Editing a nanobody against the molybdopterin synthase sulfur carrier subunit

Our target is the molybdopterin synthase sulfur carrier subunit, with this sequence: MTTIRVVLPAPLRTMVGLEREVDVTVQGEVTQRAVLDVLEREYPALLGTIRGRADGRRRAFIRFFACEEDLSHEDPDAPLPEAVVAGREPYIVLGAMAGG

Our starting nanobody, numbered sequentially along its chain, is: QVQLQESGGGLVQAGGSLRLSCAASGGTFIFDTMGWFRQAPGKEREFVAASIEDVDFRYYADSVRGRFTISRDNAKNTVYLEMNSLKPEDTAVYYCAATRNNSYLHIEPEEYDFWGQGTQVTVSS

Here is the predicted structure of the unmutated complex.
């Protein structure tokens, strides 16, 4: 069992009543998919906000980061960086916007 | 009323280091997102780094990742850009920028509301 620190943007935190970080416990291999699967299971209000409900794909303008790197286009089944698995760095979900 | 003022630019040899500062004045609030952009002659202004206070997140353009560090001192309303291992291609006018849009990564110049006048950084070989 591995506890992963997940950071959500303010709109999503408001939906689930969280401050800044939430702990997600993953069984087995720690991947982006595994973290997001547990997150959505524990917080069903997030379903459809990060990944599409039908296809499970990252929604447009959602980005994933860890260790100051953009993981949004990485294989979702690849292991997360050691620093994230160790709890030293969070897995971060952000929106990205064009100016407005 | 809000003003951003960059400082710390100059001439440095390749491999050297430089620290830029950007002080905010004319207001009494802290911006959520502050960042740095740069513009080399004949090129468009490009993203360098941003700091998003709400989520304590810092992000860097690939060309500077591992060499540049953005930081903030909220007591002084100042953002810094520590530039190490400088290369001639880092030569540009560096601009500080700020906005209040929370929890979003702003990598386009159009997304920032306030801008400094710029400070020149020149890296010689």
């Amino acid at each position: 069992m591995t506890t992963i620190r997940v950071v959500l943007p303010a709109p999503l935190r408001t939906m689930v009543g969280l401050e800044r970080e939430v702990d997600v416990t993953v069984q087995g291999e720690v991947t982006q998919r595994a973290v997001l699967d547990v997150l959505e299971r524990e917080y069903p209000a997030l379903l459809g906000t990060i990944r599409g409900r039908a296809d499970g794909r990252r929604r447009a303008f959602i980005r994933f980061f860890a260790c100051e790197e953009d993981l949004s286009h990485e294989d979702p089944d690849a292991p997360l960086p050691e620093a994230v698995v160790a709890g030293r760095e969070p897995y971060i979900v952000l929106g990205a916007m064009a100016g407005g | 009323q809000v003003q951003l003022q960059e400082s710390g630019g100059g001439l440095v040899q390749a491999g050297g280091s430089l620290r830029l500062s950007c002080a905010a004045s004319g207001g009494t609030f802290i911006f959520d997102t502050m960042g740095w952009f740069r513009q080399a002659p004949g090129k468009e202004r490009e993203f360098v780094a941003a700091s998003i206070e709400d989520v304590d997140f810092r992000y860097y353009a690939d060309s500077v990742r591992g060499r540049f560090t953005i930081s903030r001192d909220n007591a002084k309303n100042t953002v810094y850009l520590e530039m190490n291992s400088l290369k001639p291609e880092d030569t540009a006018v560096y601009y500080c920028a700020a906005t209040r849009n929370n929890s979003y990564l702003h990598i386009e110049p159009e997304e920032y509301d306030f801008w400094g006048q710029g400070t020149q950084v020149t890296v010689s070989s």

All the structures and binding outcomes here are computer predictions, and none has been measured.

We begin with D56N, in the nanobody's CDR2 loop. So here's the deal with this variant: it is predicted to bind about as well as the starting design. Asparagine keeps roughly the shape of aspartate and drops its negative charge. Neither version can be placed on the target with confidence, so we have no contacts to interpret, and the starting design remains the running best.

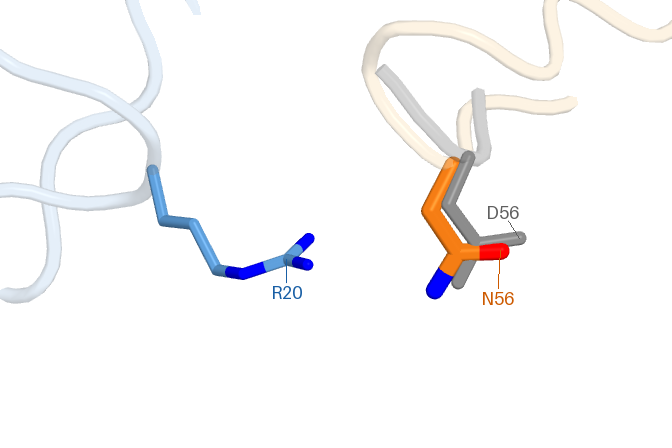
D56N near target R20, with the old side chain in gray, the new one in orange and the target in blue. Each close-up shows one of several predicted models, with close polar atoms joined by dashes; some don't hold up in repeat predictions, and the text doesn't count them.

Round two is L105W, in CDR3. Predicted binding strength for this variant seems lower than for the running best. Tryptophan offers much more surface than leucine and also needs more room. The pose is uncertain with either residue, so we can't say whether size is the trouble. We keep leucine.

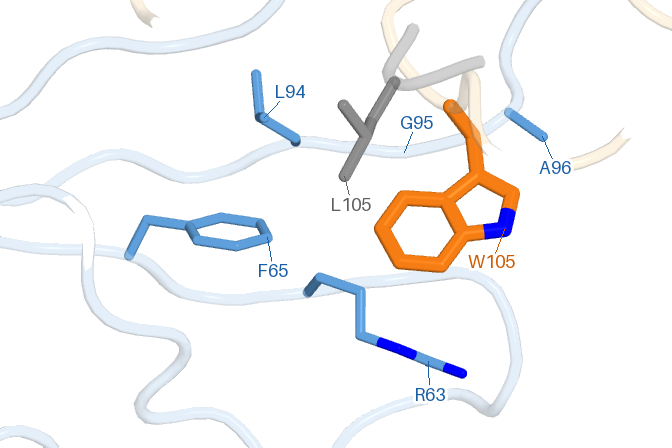
L105W with target residues R63, F65, L94, G95 and A96.

Back in CDR2, we have F57Y. This variant is modelled as a weaker binder than the running best. The edit adds just a hydroxyl to the tip of the ring, but with no dependable pose before or after, we can't trace the loss to a contact. Phenylalanine stays.

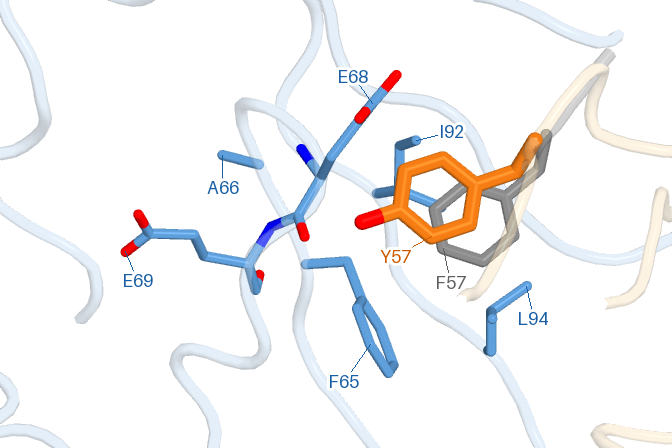
F57Y among target residues including F65, E69, I92 and L94.

Round four, D54F in CDR2, seems to diminish predicted affinity. A short acidic side chain becomes a large hydrophobic ring, so charge and size change together. Neither design settles into a convincing complex that might help us separate those effects, and we drop the edit.

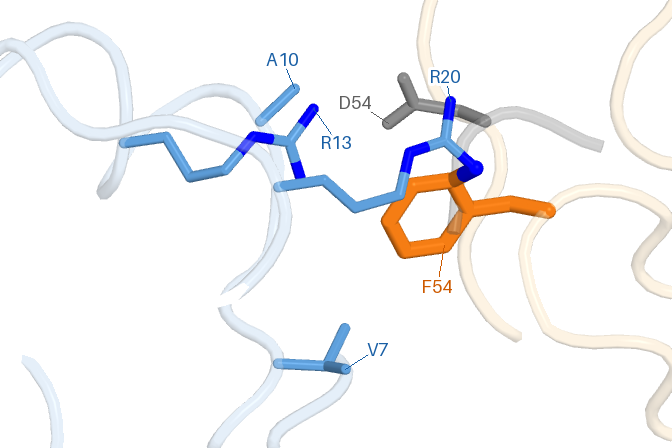
D54F beside target V7, A10, R13 and R20.

Next, a note on Y104L, in CDR3: predicted binding goes down. Leucine is hydrophobic, but it has neither tyrosine's flat ring nor its hydrogen-bonding hydroxyl. Either could matter, though the placement of both designs is too doubtful to tell us. Tyrosine stays.

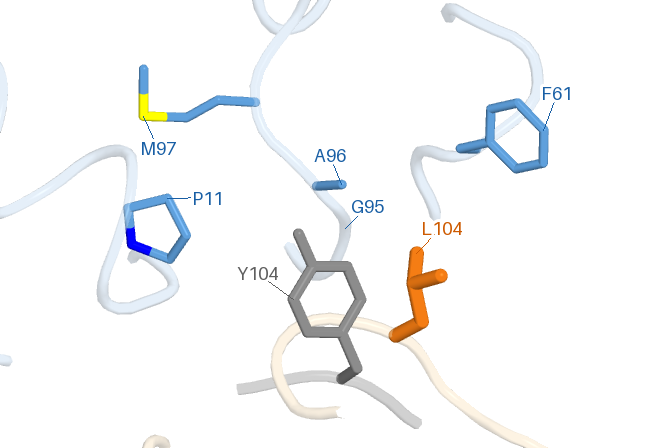
Y104L with target P11, F61, G95, A96 and M97.

Round six is F57P, in CDR2. Once this edit is in the sequence, affinity is expected to be lower than for the running best. Proline takes away the aromatic ring, restricts the backbone and removes a backbone hydrogen-bond donor. We have no trustworthy contacts to help us choose among those explanations, and the edit is set aside.

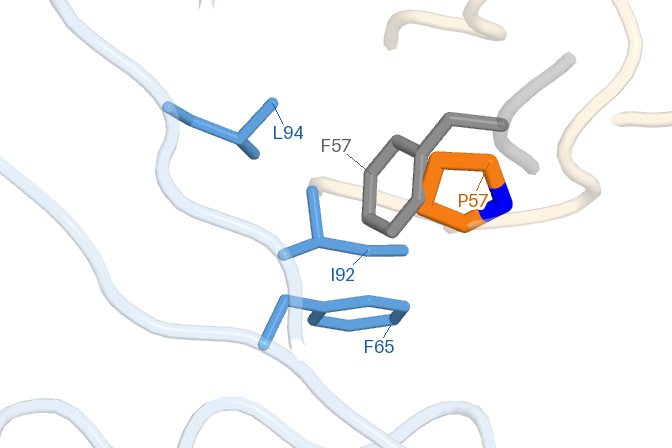
F57P next to target F65, I92 and L94.

Now comes D54Y, in the same loop. Here's the deal with this one: it is predicted to bind worse than the running best. Tyrosine is more polar than the phenylalanine we saw here, yet it too falls short of aspartate. The binding geometry is unresolved with and without the edit, and we keep D54.

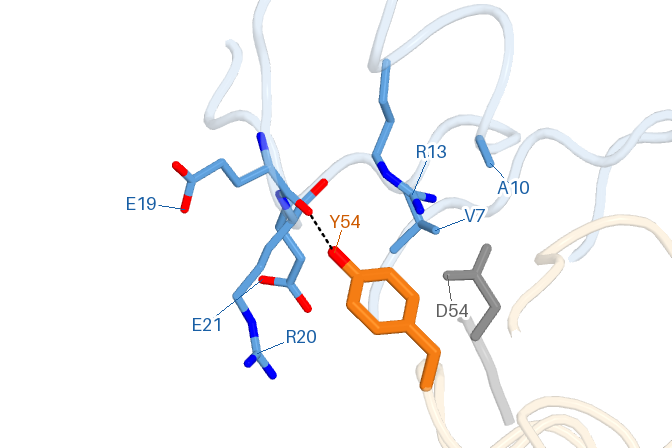
D54Y among target residues including A10, R13, E19 and R20.

One position along in CDR2, we have V55G. Computed binding strength for this variant comes out lower than for the running best. Glycine removes a small hydrophobic side chain and loosens the backbone. Both are plausible costs, but that is an inference from chemistry, since neither pose is reliable. Valine stays.

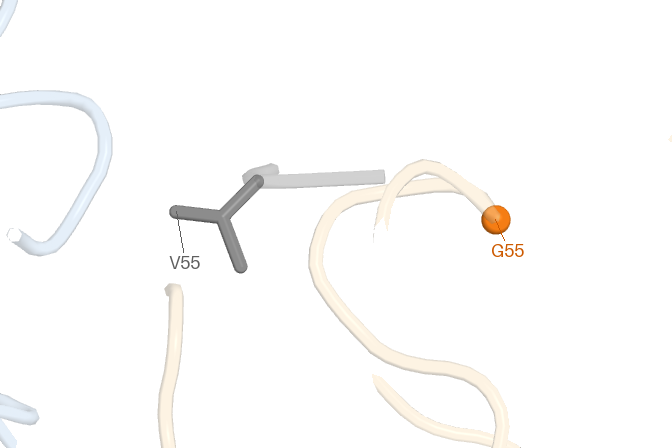
V55G, with the old binder laid onto the new pose and no target residue close enough to draw.

Round nine is V55E, at the same position. This variant is a weaker predicted binder than the running best. Glutamate adds another negative charge between the nanobody's D54 and D56. Again we lack a firm pose, but glycine and glutamate both give up valine's compact hydrophobic shape, which suggests that shape is useful. We keep valine.

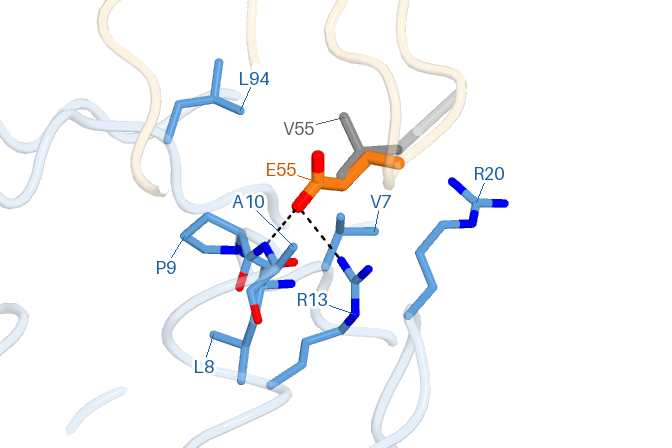
V55E with target residues including V7, P9, R13 and L94.

Over in CDR3, E111M seems to leave predicted affinity about where it was. An acidic side chain gives way to a flexible, nonpolar one, and the nanobody's position on the target remains uncertain. With no clear gain, the edit isn't carried forward.

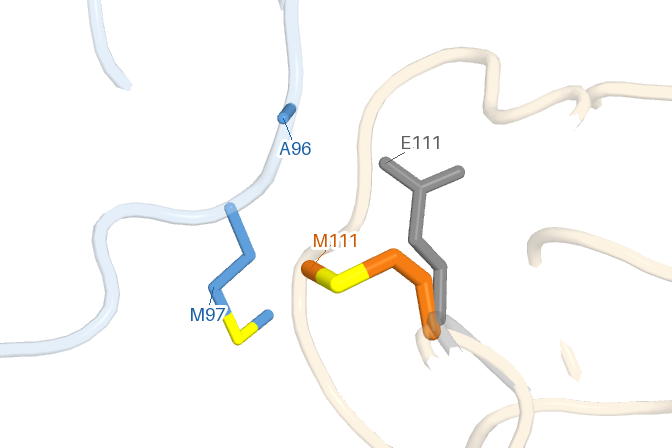
E111M near target A96 and M97, with the old binder laid onto the new pose.

A note now on D54R, in CDR2: computed binding goes down. This reverses the charge and lengthens the side chain considerably. Neither version gives a complex we can trust, so we can't point to a particular repulsion or clash. Aspartate stays.

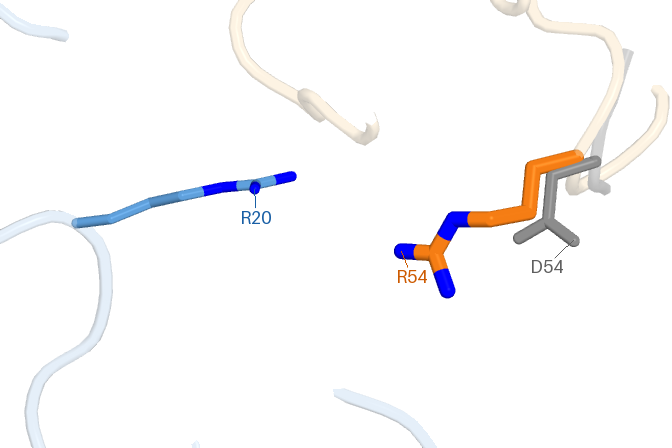
D54R near target R20, with the old binder overlaid on the new pose.

Round twelve is D54G. With this edit in place, affinity is predicted to be lower than for the running best. There are still no reliable contacts, but the series tells us something. Two aromatic residues, a positive residue and now the smallest residue all lose to aspartate. Excess bulk can't explain them all, so the short acidic side chain probably contributes something of its own, and we keep it.

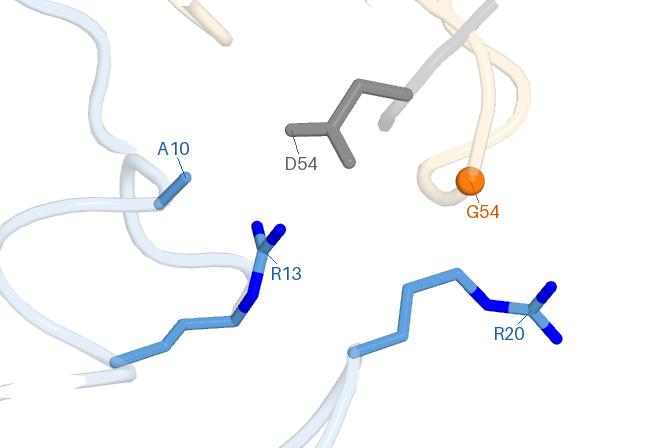
D54G alongside target A10, R13 and R20.

Further along CDR2 comes Y59L. The deal here is that the variant binds worse in the prediction. A branched aliphatic side chain replaces an aromatic ring and its hydroxyl, and the poses are too uncertain to explain the loss. The running best is still our starting design.

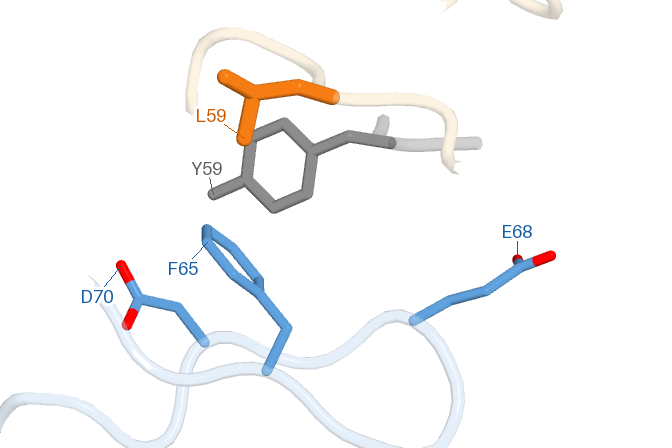
Y59L with target F65, E68 and D70.

Round fourteen is H106F, in CDR3. Predicted binding strength for this variant is far higher than for the running best. With histidine, the nanobody has no well-defined place on the target. With phenylalanine it has one, and the new ring rests against target F65, on a beta strand.

Histidine's ring is polar, and burying it is costly unless its nitrogens find partners. Phenylalanine has no such need, so it plausibly makes a better neighbor for the target's aromatic ring and helps the surrounding interface settle. We carry H106F forward, and this becomes the running best.

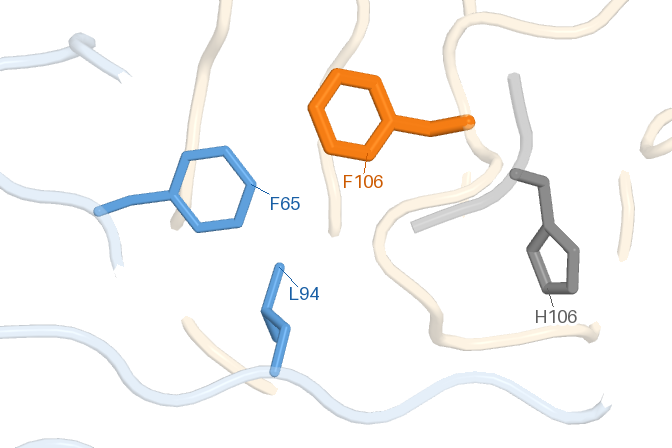
H106F beside target F65 and L94.

On that background we have Y104K, also in CDR3. This variant is modelled as a far weaker binder than the running best. Before the edit, the nanobody's Y104 lies against target F61, I62, R63, F65, L94, G95 and A96. It makes a hydrogen bond to the backbone of target A60, and its own backbone bonds to that of target G95. With lysine, the complex is no longer predicted with confidence.

A thin, charged chain is probably a poor substitute for a broad ring across this surface. Leucine also fell short here earlier, which suggests that hydrophobic character alone isn't enough. We keep tyrosine.

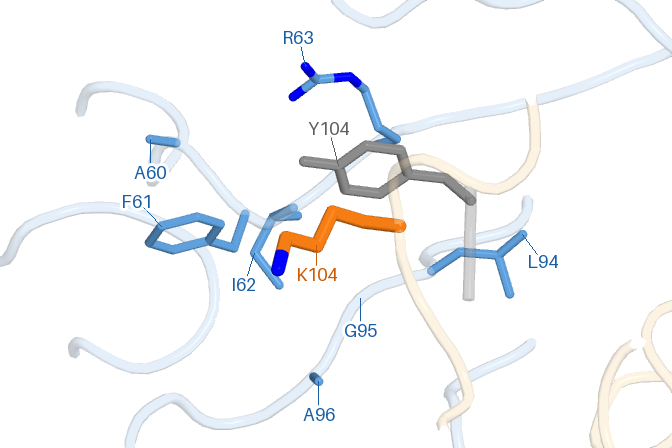
Y104K among target residues including A60, F61, R63, L94 and G95.

Round sixteen brings back F57Y in CDR2, now alongside H106F. The edit seems to diminish predicted affinity sharply. In the running best, the nanobody's F57 sits against F65, I92 and L94, a hydrophobic patch on the target's strands. With tyrosine, the well-defined pose is lost. A reasonable inference is that the patch has no room or no partner for the hydroxyl, which would fit the loss in both backgrounds. The edit is dropped.

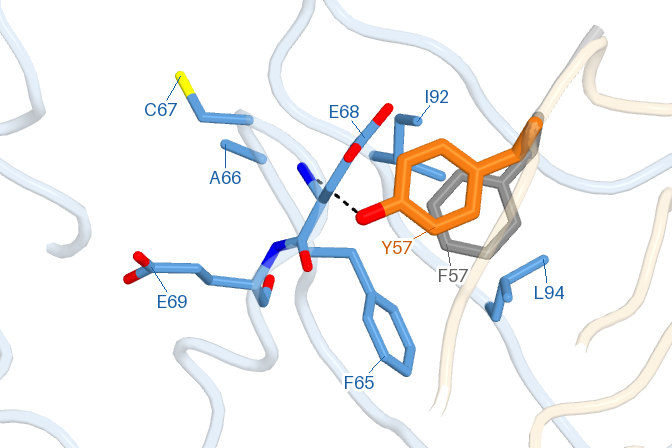
F57Y with target residues including F65, A66, E68, I92 and L94.

At the same position, a note on F57L: predicted binding goes up. Phenylalanine touches target F65, I92 and L94, while leucine keeps F65 and I92 and lets go of L94. Contacts shift elsewhere too. The nanobody's D54 gains a hydrogen bond to the backbone of target A10, and its V55 now meets target P9 and I92. Meanwhile its Y104 gives up the hydrogen bond to target A60 and its packing with target F65 and G95.

The smaller hydrophobic side chain may let CDR2 seat more comfortably, without tyrosine's hydroxyl or proline's backbone constraint. Because several contacts move together, we can't credit any one of them. F57L joins H106F in the running best.

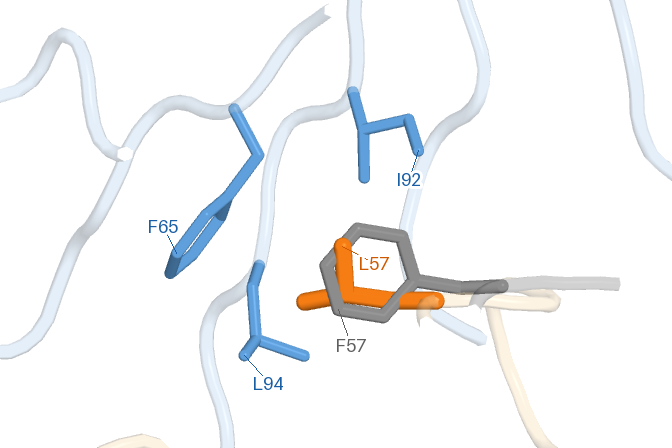
F57L next to target F65, I92 and L94.

Round eighteen is N102L, in CDR3. Once it is in the sequence, affinity is expected to be higher than for the running best. Asparagine only grazes target P9, L94, A96 and M97, whereas leucine packs against P9 and L94. Those neighbors are nonpolar, so the likely benefit comes from exchanging a loosely placed amide for a side chain that can bury hydrophobic surface. We keep the edit.

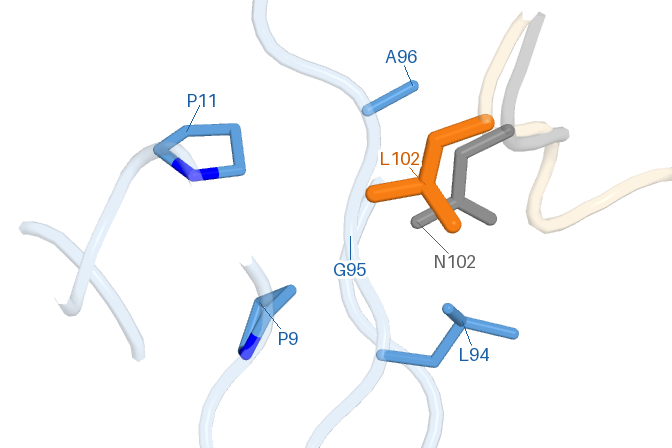
N102L with target P9, P11, L94, G95 and A96.

The best design overall carries F57L, N102L and H106F. It is predicted to bind far better than the starting design, and its interface is modelled with confidence. Its sequence is: QVQLQESGGGLVQAGGSLRLSCAASGGTFIFDTMGWFRQAPGKEREFVAASIEDVDLRYYADSVRGRFTISRDNAKNTVYLEMNSLKPEDTAVYYCAATRNLSYLFIEPEEYDFWGQGTQVTVSS

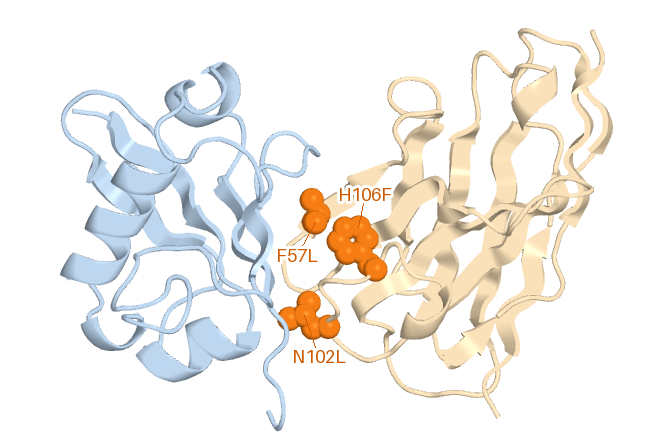
The whole final complex, with the target in pale blue, the binder in pale orange and the side chains that differ from the start as orange spheres.

So what does this target want from a binder? The predictions favor covering its hydrophobic strand residues F65, I92 and L94, together with nearby P9, with nonpolar side chains of a suitable size. In the nanobody's CDR3, that means phenylalanine at 106, the source of the largest gain, which in the final complex touches target F65 and L94. It also means leucine at 102 against target P9 and L94, and tyrosine at 104 across target F61, R63, L94 and A96. In CDR2, they favor leucine at 57 against target F65 and I92, and valine at 55 against target V7, P9, I92 and L94.

Around that patch, the predictions favor polar partners. The nanobody's D54 forms a salt bridge with target R13 as well as its hydrogen bond to A10, which may explain why every replacement tried there fared worse, although those edits were made before there was a reliable pose. The nanobody's Y59 lies against target F65, E69 and D70. Its framework residue R65 pairs with target E69 and bonds to the backbone of E68, though no edit tests that contribution.

As for what to avoid, the predictions argue against giving up the acid at nanobody position 54, putting glycine or glutamate at 55, or putting tyrosine or proline at 57. They also disfavor leucine at 59, leucine or lysine at 104, and tryptophan at 105. Leucine helps at 57 and 102 and hurts at 59 and 104, so what they favor is hydrophobic packing fitted to each position, with the interface tyrosines and D54 left in place.